Reading a nanobody interface through its variants

A phenylalanine on one strand of the target, a DUF6911 family protein from Pseudomonas, marks a site where hydrophobic side chains lie among charged ones. The binder is a nanobody that reaches this site with its three binding loops, CDR1, CDR2 and CDR3. All structures here are computer models, and the effects on binding are predicted from them, not measured.

Target sequence: MTVRVCQKILLGAWRKICQGEKVMLIGGFILDPEQGRLQIPIVKSPTEEDVENTIRRYACYDGIIALSIVPEPDCGPRELKVHMDSQIFFLMLSHNLECGDIDVKTISNKCAGAEMVDILGDRYPARSMTKDLNFICSCFKEFLRDGNVSESSLIIS

Starting nanobody: AVQLQASGGGFVQPGGSLRLSCAASGFTVSTSFMNWFRQAPGKEREFVSEIRAKGGYTYYADSVKGRFTISRDNSKNTVYLQMNSLRAEDTATYYCAKLSFFLSVSWDYYYWGQGTQVTVSS

Folding the sequences together gives this model.
């Protein structure tokens, strides 16, 4: 049997912003028991304060916050994303490769065990997780400033 | 590997009922976002229903609310779609899907199973 992972459905709020010059956007969604996904208001060309406020406002919910370069670059870093589930944070830095593939870097938490953790319906190593919201904010601010997060910044020891 | 097998389709008269099943392997249904979609000939694939990993909350397209019920049996790693009060416009291939948020916030990624045909006609 073949399972296809190929269908993407562009969310309406993001479609309206995908036109024009390269900018950064911060946005995402939270999961509401009654309404399903609630969009986090998109901020175009956010300041460090906008980034901090968005993260601290919504981190207590289950959902996703992303800081994305739009339109997507042909090569290099494109997005820093945090998955939030029960105040556990899974941070992902996505890079476009020249071959068209995507490379993903995560947190390296050297103090965590070897177990697997369910985050928003998928399983990931506990070593990719943190509960430290200040760490998450720091990584997002670095991405805002530099368009990347260094590998040393993704290490928790 | 993620595998999904939908079954239970068939022919039914208007007003009738069918129950679709989606057996899953390679992942755990109870901790996943599971969906049903359908596609009629010449039309785009459309959302029908979702059962959420946490809390078991369910969501439905307006066209099926009150007639269709999504459920799961975690011991069998299986998702169901109970379809009641069926209408001719419900005729479609029905697909079970696992939603993943891994790659982007701006779009959804689905793992699709093979579809099962539902035909509602007199």
């Amino acid at each position: 049997m073949t399972v296809r992972v190929c269908q993407k459905i562009l969310l309406g709020a993001w479609r309206k912003i995908c036109q024009g010059e390269k900018v950064m956007l911060i946005g995402g969604f939270i999961l509401d028991p009654e309404q399903g996904r609630l969009q986090i208001p998109i901020v175009k060309s956010p300041t460090e304060e906008d980034v901090e406020n968005t993260i601290r406002r919504y981190a207590c919910y289950d959902g996703i916050i992303a800081l994305s370069i739009v339109p997507e670059p042909d090569c290099g870093p494109r997005e820093l994303k945090v998955h939030m589930d029960s105040q556990i944070f899974f941070l992902m830095l996505s890079h476009n490769l020249e071959c068209g593939d995507i490379d993903v870097k995560t947190i390296s938490n050297k103090c965590a065990g070897a177990e697997m953790v369910d985050i928003l319906g998928d399983r990931y190593p506990a070593r990719s997780m943190t509960k430290d919201l200040n760490f998450i904010c720091s990584c997002f601010k670095e991405f805002l400033r530099d368009g990347n997060v260094s590998e040393s910044s993704l290490i928790i020891s | 590997a993620v595998q999904l097998q939908a079954s239970g389709g068939g022919f039914v008269q208007p007003g009738g009922s069918l129950r679709l099943s989606c057996a899953a392997s390679g992942f755990t249904v109870s901790t996943s976002f599971m969906n049903w979609f359908r596609q009629a000939p010449g039309k785009e694939r459309e959302f029908v229903s979702e059962i959420r990993a946490k809390g078991g909350y369910t969501y439905y397209a307006d066209s099926v609310k009150g007639r269709f019920t999504i459920s799961r049996d975690n011991s069998k790693n299986t998702v169901y779609l109970q379809m009641n009060s069926l209408r001719a416009e419900d005729t479609a291939t029905y697909y079970c899907a696992k939603l993943s948020f891994f790659l982007s916030v701006s779009w959804d990624y689905y793992y699709w199973g093979q579809g099962t045909q539902v035909t509602v006609s007199s």

Numbering runs sequentially along each chain and follows no antibody scheme. Replacements are always in the binder, and each variant is built from and compared with the incumbent, the best design so far.

1. Problem: R52 in CDR2 rests against target L31 and G36 and hydrogen-bonds to the backbone of D32. Would R52N be a gain or a loss for binding? Solution: Neither, by prediction, and the incumbent stays. The nanobody adopts a different pose, with N52 hydrogen-bonding to target D122 and the backbone of L120. These bonds may offset the lost contacts.

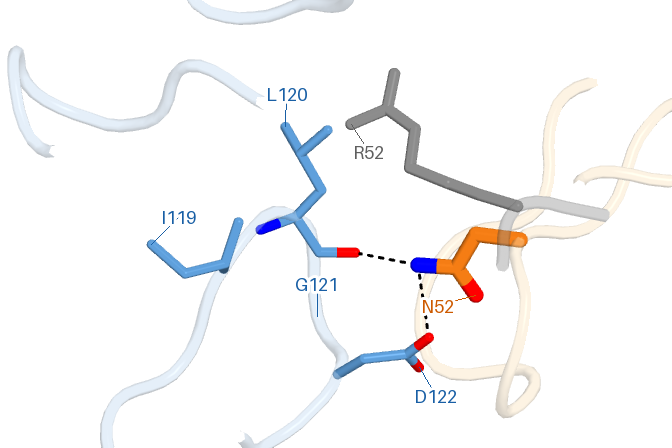
R52N near target I119, L120, G121 and D122, with the old binder laid onto the new pose, the old side chain gray, the new one orange and target residues blue. The close-ups each come from a single predicted structure, whose polar contacts are dashed; the text counts only contacts that most of the models share.

2. Problem: In CDR3, F101 lies against target F29, R37 and I64, F102 against M92 and Y124, and S106 grazes I9, L10 and W14. How would F101S, F102I and S106F, together with R52K beside target L31, change engagement? Solution: They greatly weaken predicted engagement. No reliable pose emerges. Removing two aromatic rings from a largely hydrophobic surface is a plausible cause, though no replacement is isolated.

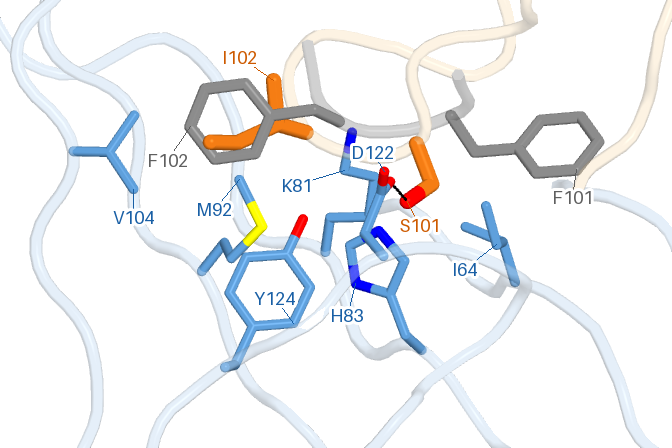
F101S and F102I, with target I64, K81, M92 and Y124.

3. Problem: Next to F102, which covers target M92 and Y124, binder L103 and S104 brush target R78, E79 and K81, while binder Y111 skims target V3. Is the combination F102V, L103E, S104Q and Y111T an upgrade? Solution: No, a large predicted downgrade. The model cannot place the nanobody with confidence. F102 has the most contact to lose, which makes it a suspect, but the others may contribute.

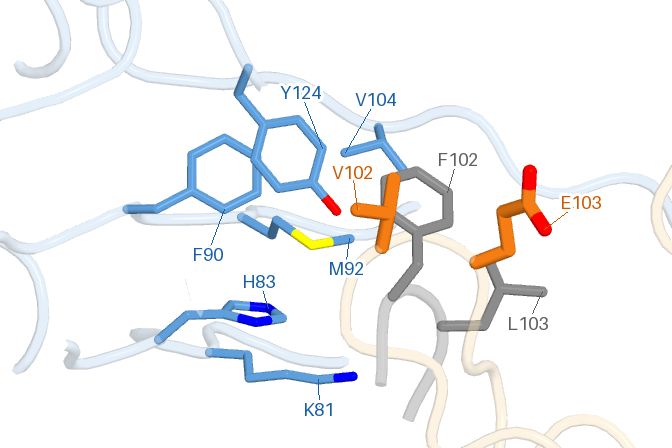
F102V and L103E, with target K81, H83, M92 and Y124.

4. Problem: S32 in CDR1 just reaches target G121. Suppose S32F were present: would the nanobody become a poorer binder? Solution: Yes, it is predicted to be much poorer. Its pose is uncertain. A phenyl ring probably needs more room than is available beside this target loop.

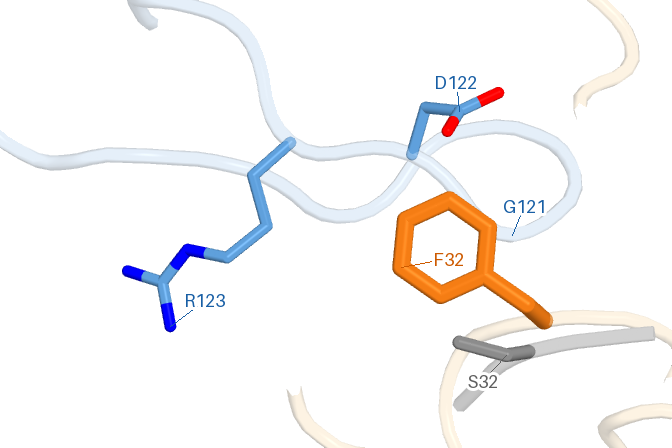
S32F laid onto the earlier pose, near target G121, D122 and R123.

5. Problem: V105 in CDR3 nestles among target W14, G28, F29, I64 and A66. Would V105N be a gain or a loss? Solution: A predicted loss. There is no dependable pose to inspect, but an amide in this greasy patch would likely give up water without finding good hydrogen-bond partners.

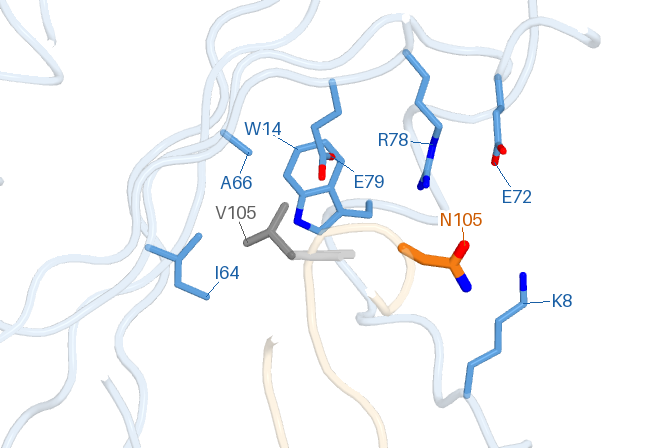
V105N laid onto the earlier pose, near target W14, I64 and A66.

6. Problem: Binder K98 forms a salt bridge with target D122 and bonds to the G121 backbone, and binder D108 pairs with target R37. Binder S32 lightly touches target G121, as S104 does R78, E79 and K81. How would S32G, K98N, S104D and D108G change engagement? Solution: They sharply weaken modelled engagement. No pose is convincing. Losing both charge pairs while adding an acid near target E79 may be responsible, but the effects cannot be separated.

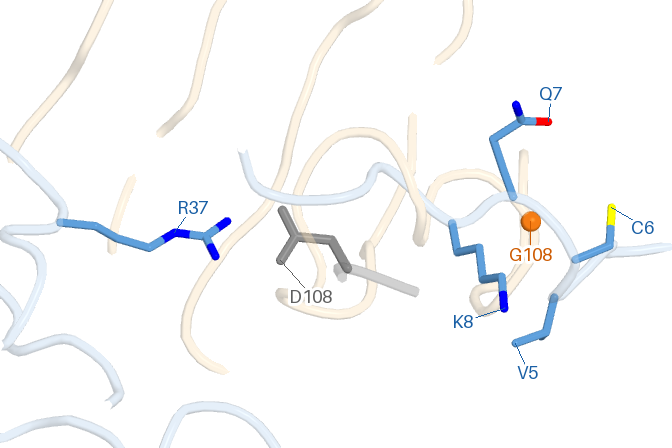
D108G laid onto the earlier pose, near target Q7, K8 and R37.

7. Problem: Y109 in CDR3 makes only glancing contact with target V5. Is Y109P an upgrade? Solution: No, a severe computed downgrade. The pose is unresolved, and so faint a contact hardly explains the result. Proline restricts the backbone and removes its amide hydrogen, so it may distort CDR3.

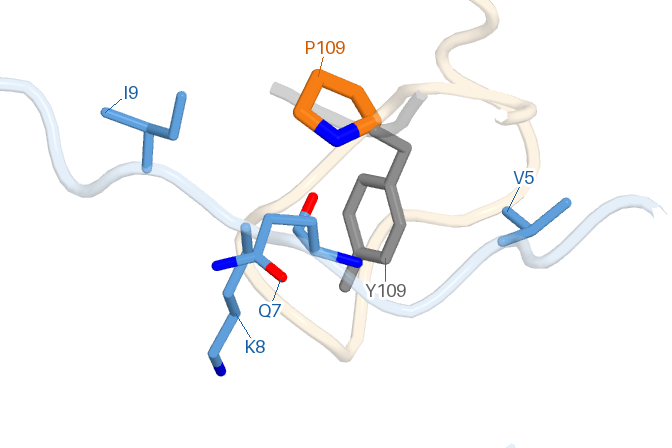
Y109P laid onto the earlier pose, near target V5, Q7, K8 and I9.

8. Problem: S106 sits at the fringe of target I9, L10 and W14. With S106V, would the nanobody be a poorer binder? Solution: Yes, poorer in the prediction. No trustworthy pose results. Although the neighbors are hydrophobic, a branched side chain may fit this part of CDR3 less well than serine.

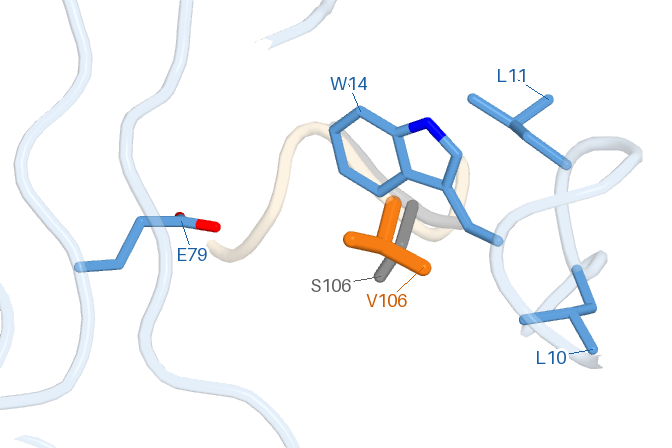
S106V, with target L10, L11, W14 and E79.

9. Problem: G55 in CDR2 has no consistent contact with the target. Would G55Y be a gain or a loss? Solution: A predicted gain, and this variant becomes the incumbent. Y55 only grazes target S86. Elsewhere, binder W107 gains contact with target L10, but binder K54 loses its links to target D62 and S86, and binder R52 loses its bond to target D32 and nears the like-charged R37. These mixed changes do not readily explain the gain.

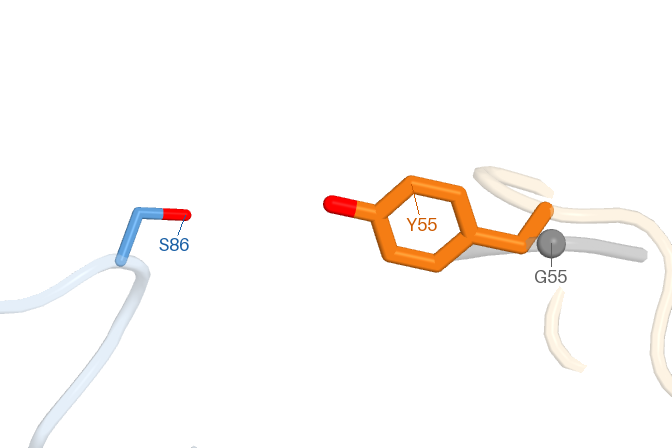
G55Y, with target S86.

10. Problem: In the incumbent, T31 bonds to target D118, F101 contacts target F29, R37, I64 and L120, S106 meets target W14, and W107 lies on target K8 and L10. How would T31H, F101Y, S106H and W107F change engagement? Solution: They are expected to weaken it. H31 still touches D118 but lacks the hydrogen bond, Y101 gives up R37 and L120, H106 merely brushes target S68 and E79, and F107 finds no lasting partner. The cost is probably spread over this thinner interface.

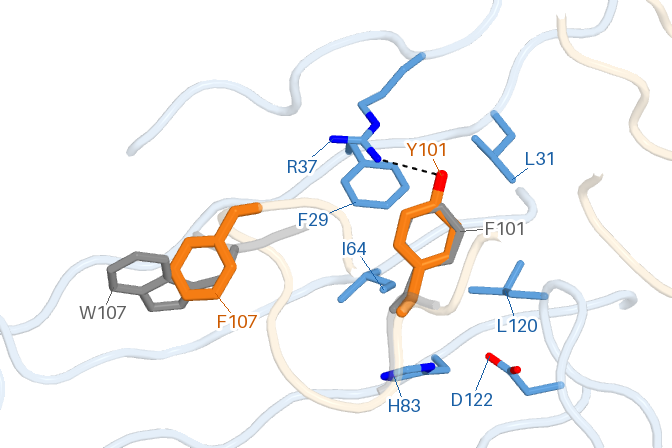
F101Y and W107F, with target F29, R37, I64 and L120.

11. Problem: D108 in CDR3 holds a salt bridge to target R37. Is D108Y an upgrade? Solution: Yes, a predicted upgrade, carried forward alongside Y55. The pose shifts, and Y108 leans on and hydrogen-bonds to target Q7. Binder R52 leaves target G36 and R37 to pair with D62, while binder Y59 adds contact with target P33 and E34. The benefit may owe as much to this better charge arrangement as to the tyrosine's own contacts.

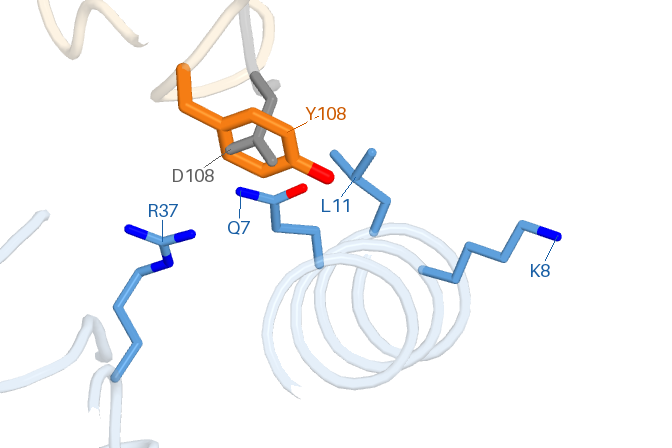
D108Y, with target Q7, K8, L11 and R37.

12. Problem: S106 now makes slight contact with target L11. Suppose S106F were present: would binding be poorer? Solution: Yes, predicted binding is far poorer. F106 scarcely reaches target K81. Binder R52 trades its salt bridge with target D62 for contact with G36, and binder Y59 loses target E34 and Q35. Bulk here seems to unsettle the interface as far away as CDR2.

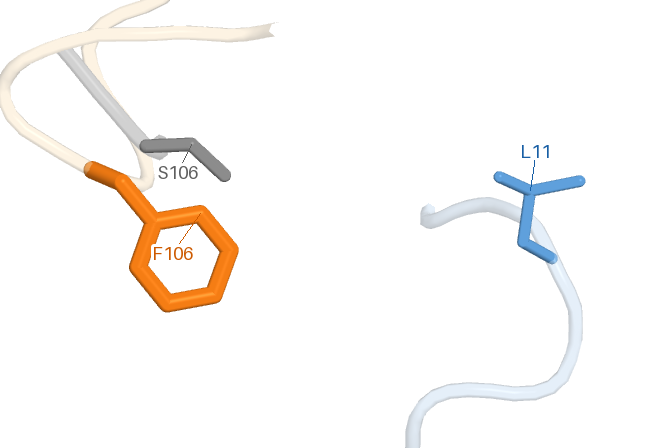
S106F, with target L11.

13. Problem: Y57 in CDR2 rests on target P33. Would Y57L be a gain or a loss? Solution: A large predicted loss. The model settles on no clear pose. Aromatic rings stack well against proline, and leucine, though hydrophobic, probably cannot substitute for that flat face.

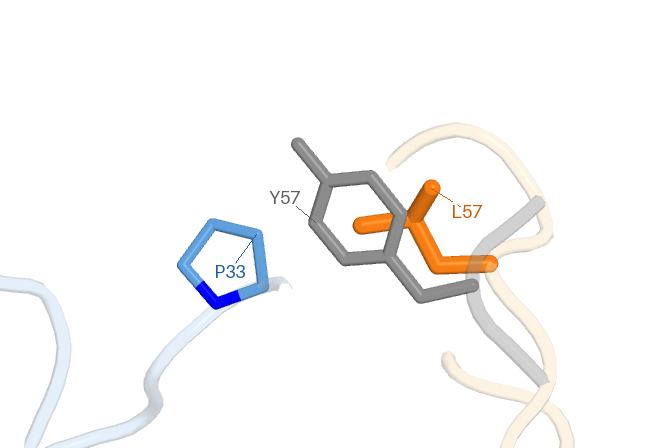
Y57L, with target P33.

14. Problem: Binder S32 grazes target G121, the S104 backbone bonds to target R78, and Y108 and Y110 both hydrogen-bond to target Q7. How would S32G, S104T, Y108T and Y110F change engagement? Solution: They strengthen predicted engagement, and all four enter the incumbent. G32 still grazes G121, T104 lightly touches target R78, E79 and K81, and neither T108 nor F110 keeps a regular target contact. The contacts do not account for the gain; a more favorable loop shape is possible, but no single replacement can be credited.

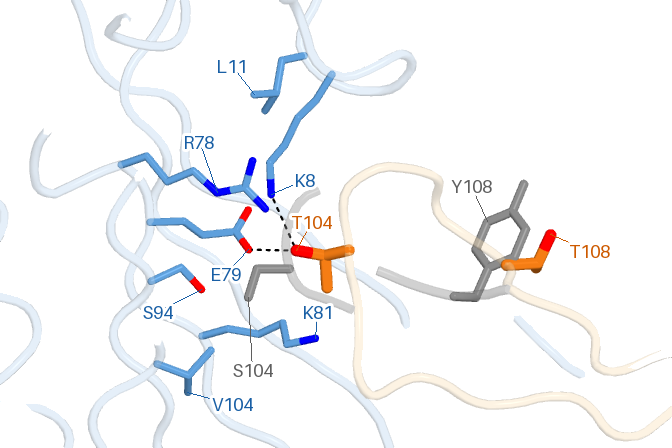
S104T and Y108T, with target K8, L11, R78, E79 and K81.

15. Problem: Binder T31 bonds to target D118, and Y59 lines the target stretch from D32 to G36, hydrogen-bonding to its backbone. F101 contacts target F29, R37, I64 and L120, while W107 covers target L10, G28 and F29. Is the set T31V, Y59F, F101V and W107Y an upgrade? Solution: No, a steep downgrade in predicted binding. No pose can be trusted. Removing two hydroxyls and shrinking both side chains over F29 probably costs polar and hydrophobic contact together.

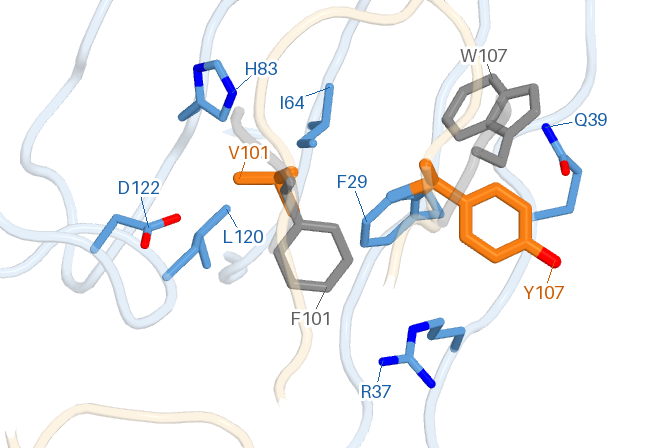
F101V and W107Y, with target F29, R37, I64 and L120.

16. Problem: Binder Y55 now hydrogen-bonds to target S86, Y57 sits on target P33, S100 bonds to target D122, and F101 occupies the patch around target F29. With Y55K, Y57E, S100R and F101G, would the nanobody be a poorer binder? Solution: Yes, far poorer by prediction. Its placement is unclear. Three rings vanish and three charges arrive, and any of these changes could contribute.

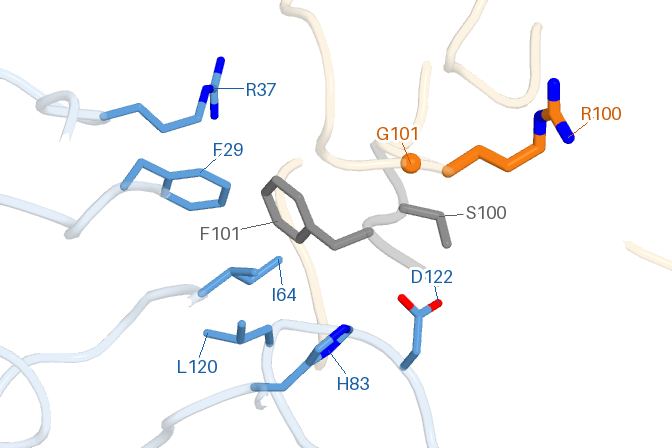
F101G and S100R laid onto the earlier pose, near target F29, R37, I64 and D122.

The best design overall is variant 14, which is predicted to bind far better than the start. It differs from the start by S32G, G55Y, S104T, D108T and Y110F, and its interface is modelled with confidence.

Final nanobody: AVQLQASGGGFVQPGGSLRLSCAASGFTVSTGFMNWFRQAPGKEREFVSEIRAKYGYTYYADSVKGRFTISRDNSKNTVYLQMNSLRAEDTATYYCAKLSFFLTVSWTYFYWGQGTQVTVSS

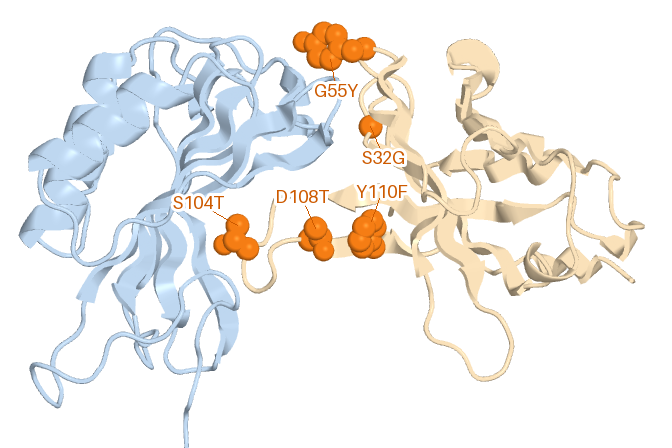
The whole final complex, with the target pale blue, the binder pale orange and side chains that differ from the start as orange spheres.

The predictions favor aromatic cover for the target's hydrophobic surfaces: binder F101 and W107 around target F29, F102 on target M92 and Y124, and F33 on target L31, L120 and G121. Binder Y57 and Y59 hold the target turn around P33. Among these rings, only Y57 is tested alone; F33 is untested, and the others are replaced only in groups, all of which fare worse.

Around that core, the models favor positive charges and hydrogen-bond donors facing the target's acids. Binder R52 pairs with target D62 and D85, K54 with target D85, K98 and S100 with target D122, and T31 with target D118. Binder E50 answers target R37, and a tyrosine at 55 reaches target S86. A salt bridge is not always worth keeping, however, since tyrosine outperforms aspartate at binder position 108.

The predictions also favor small side chains at binder positions 32 and 106, and hydrophobic valine over asparagine at 105. They argue against proline at 109, leucine at 57, and filling a lightly contacting position with bulk on the assumption that there is room for it.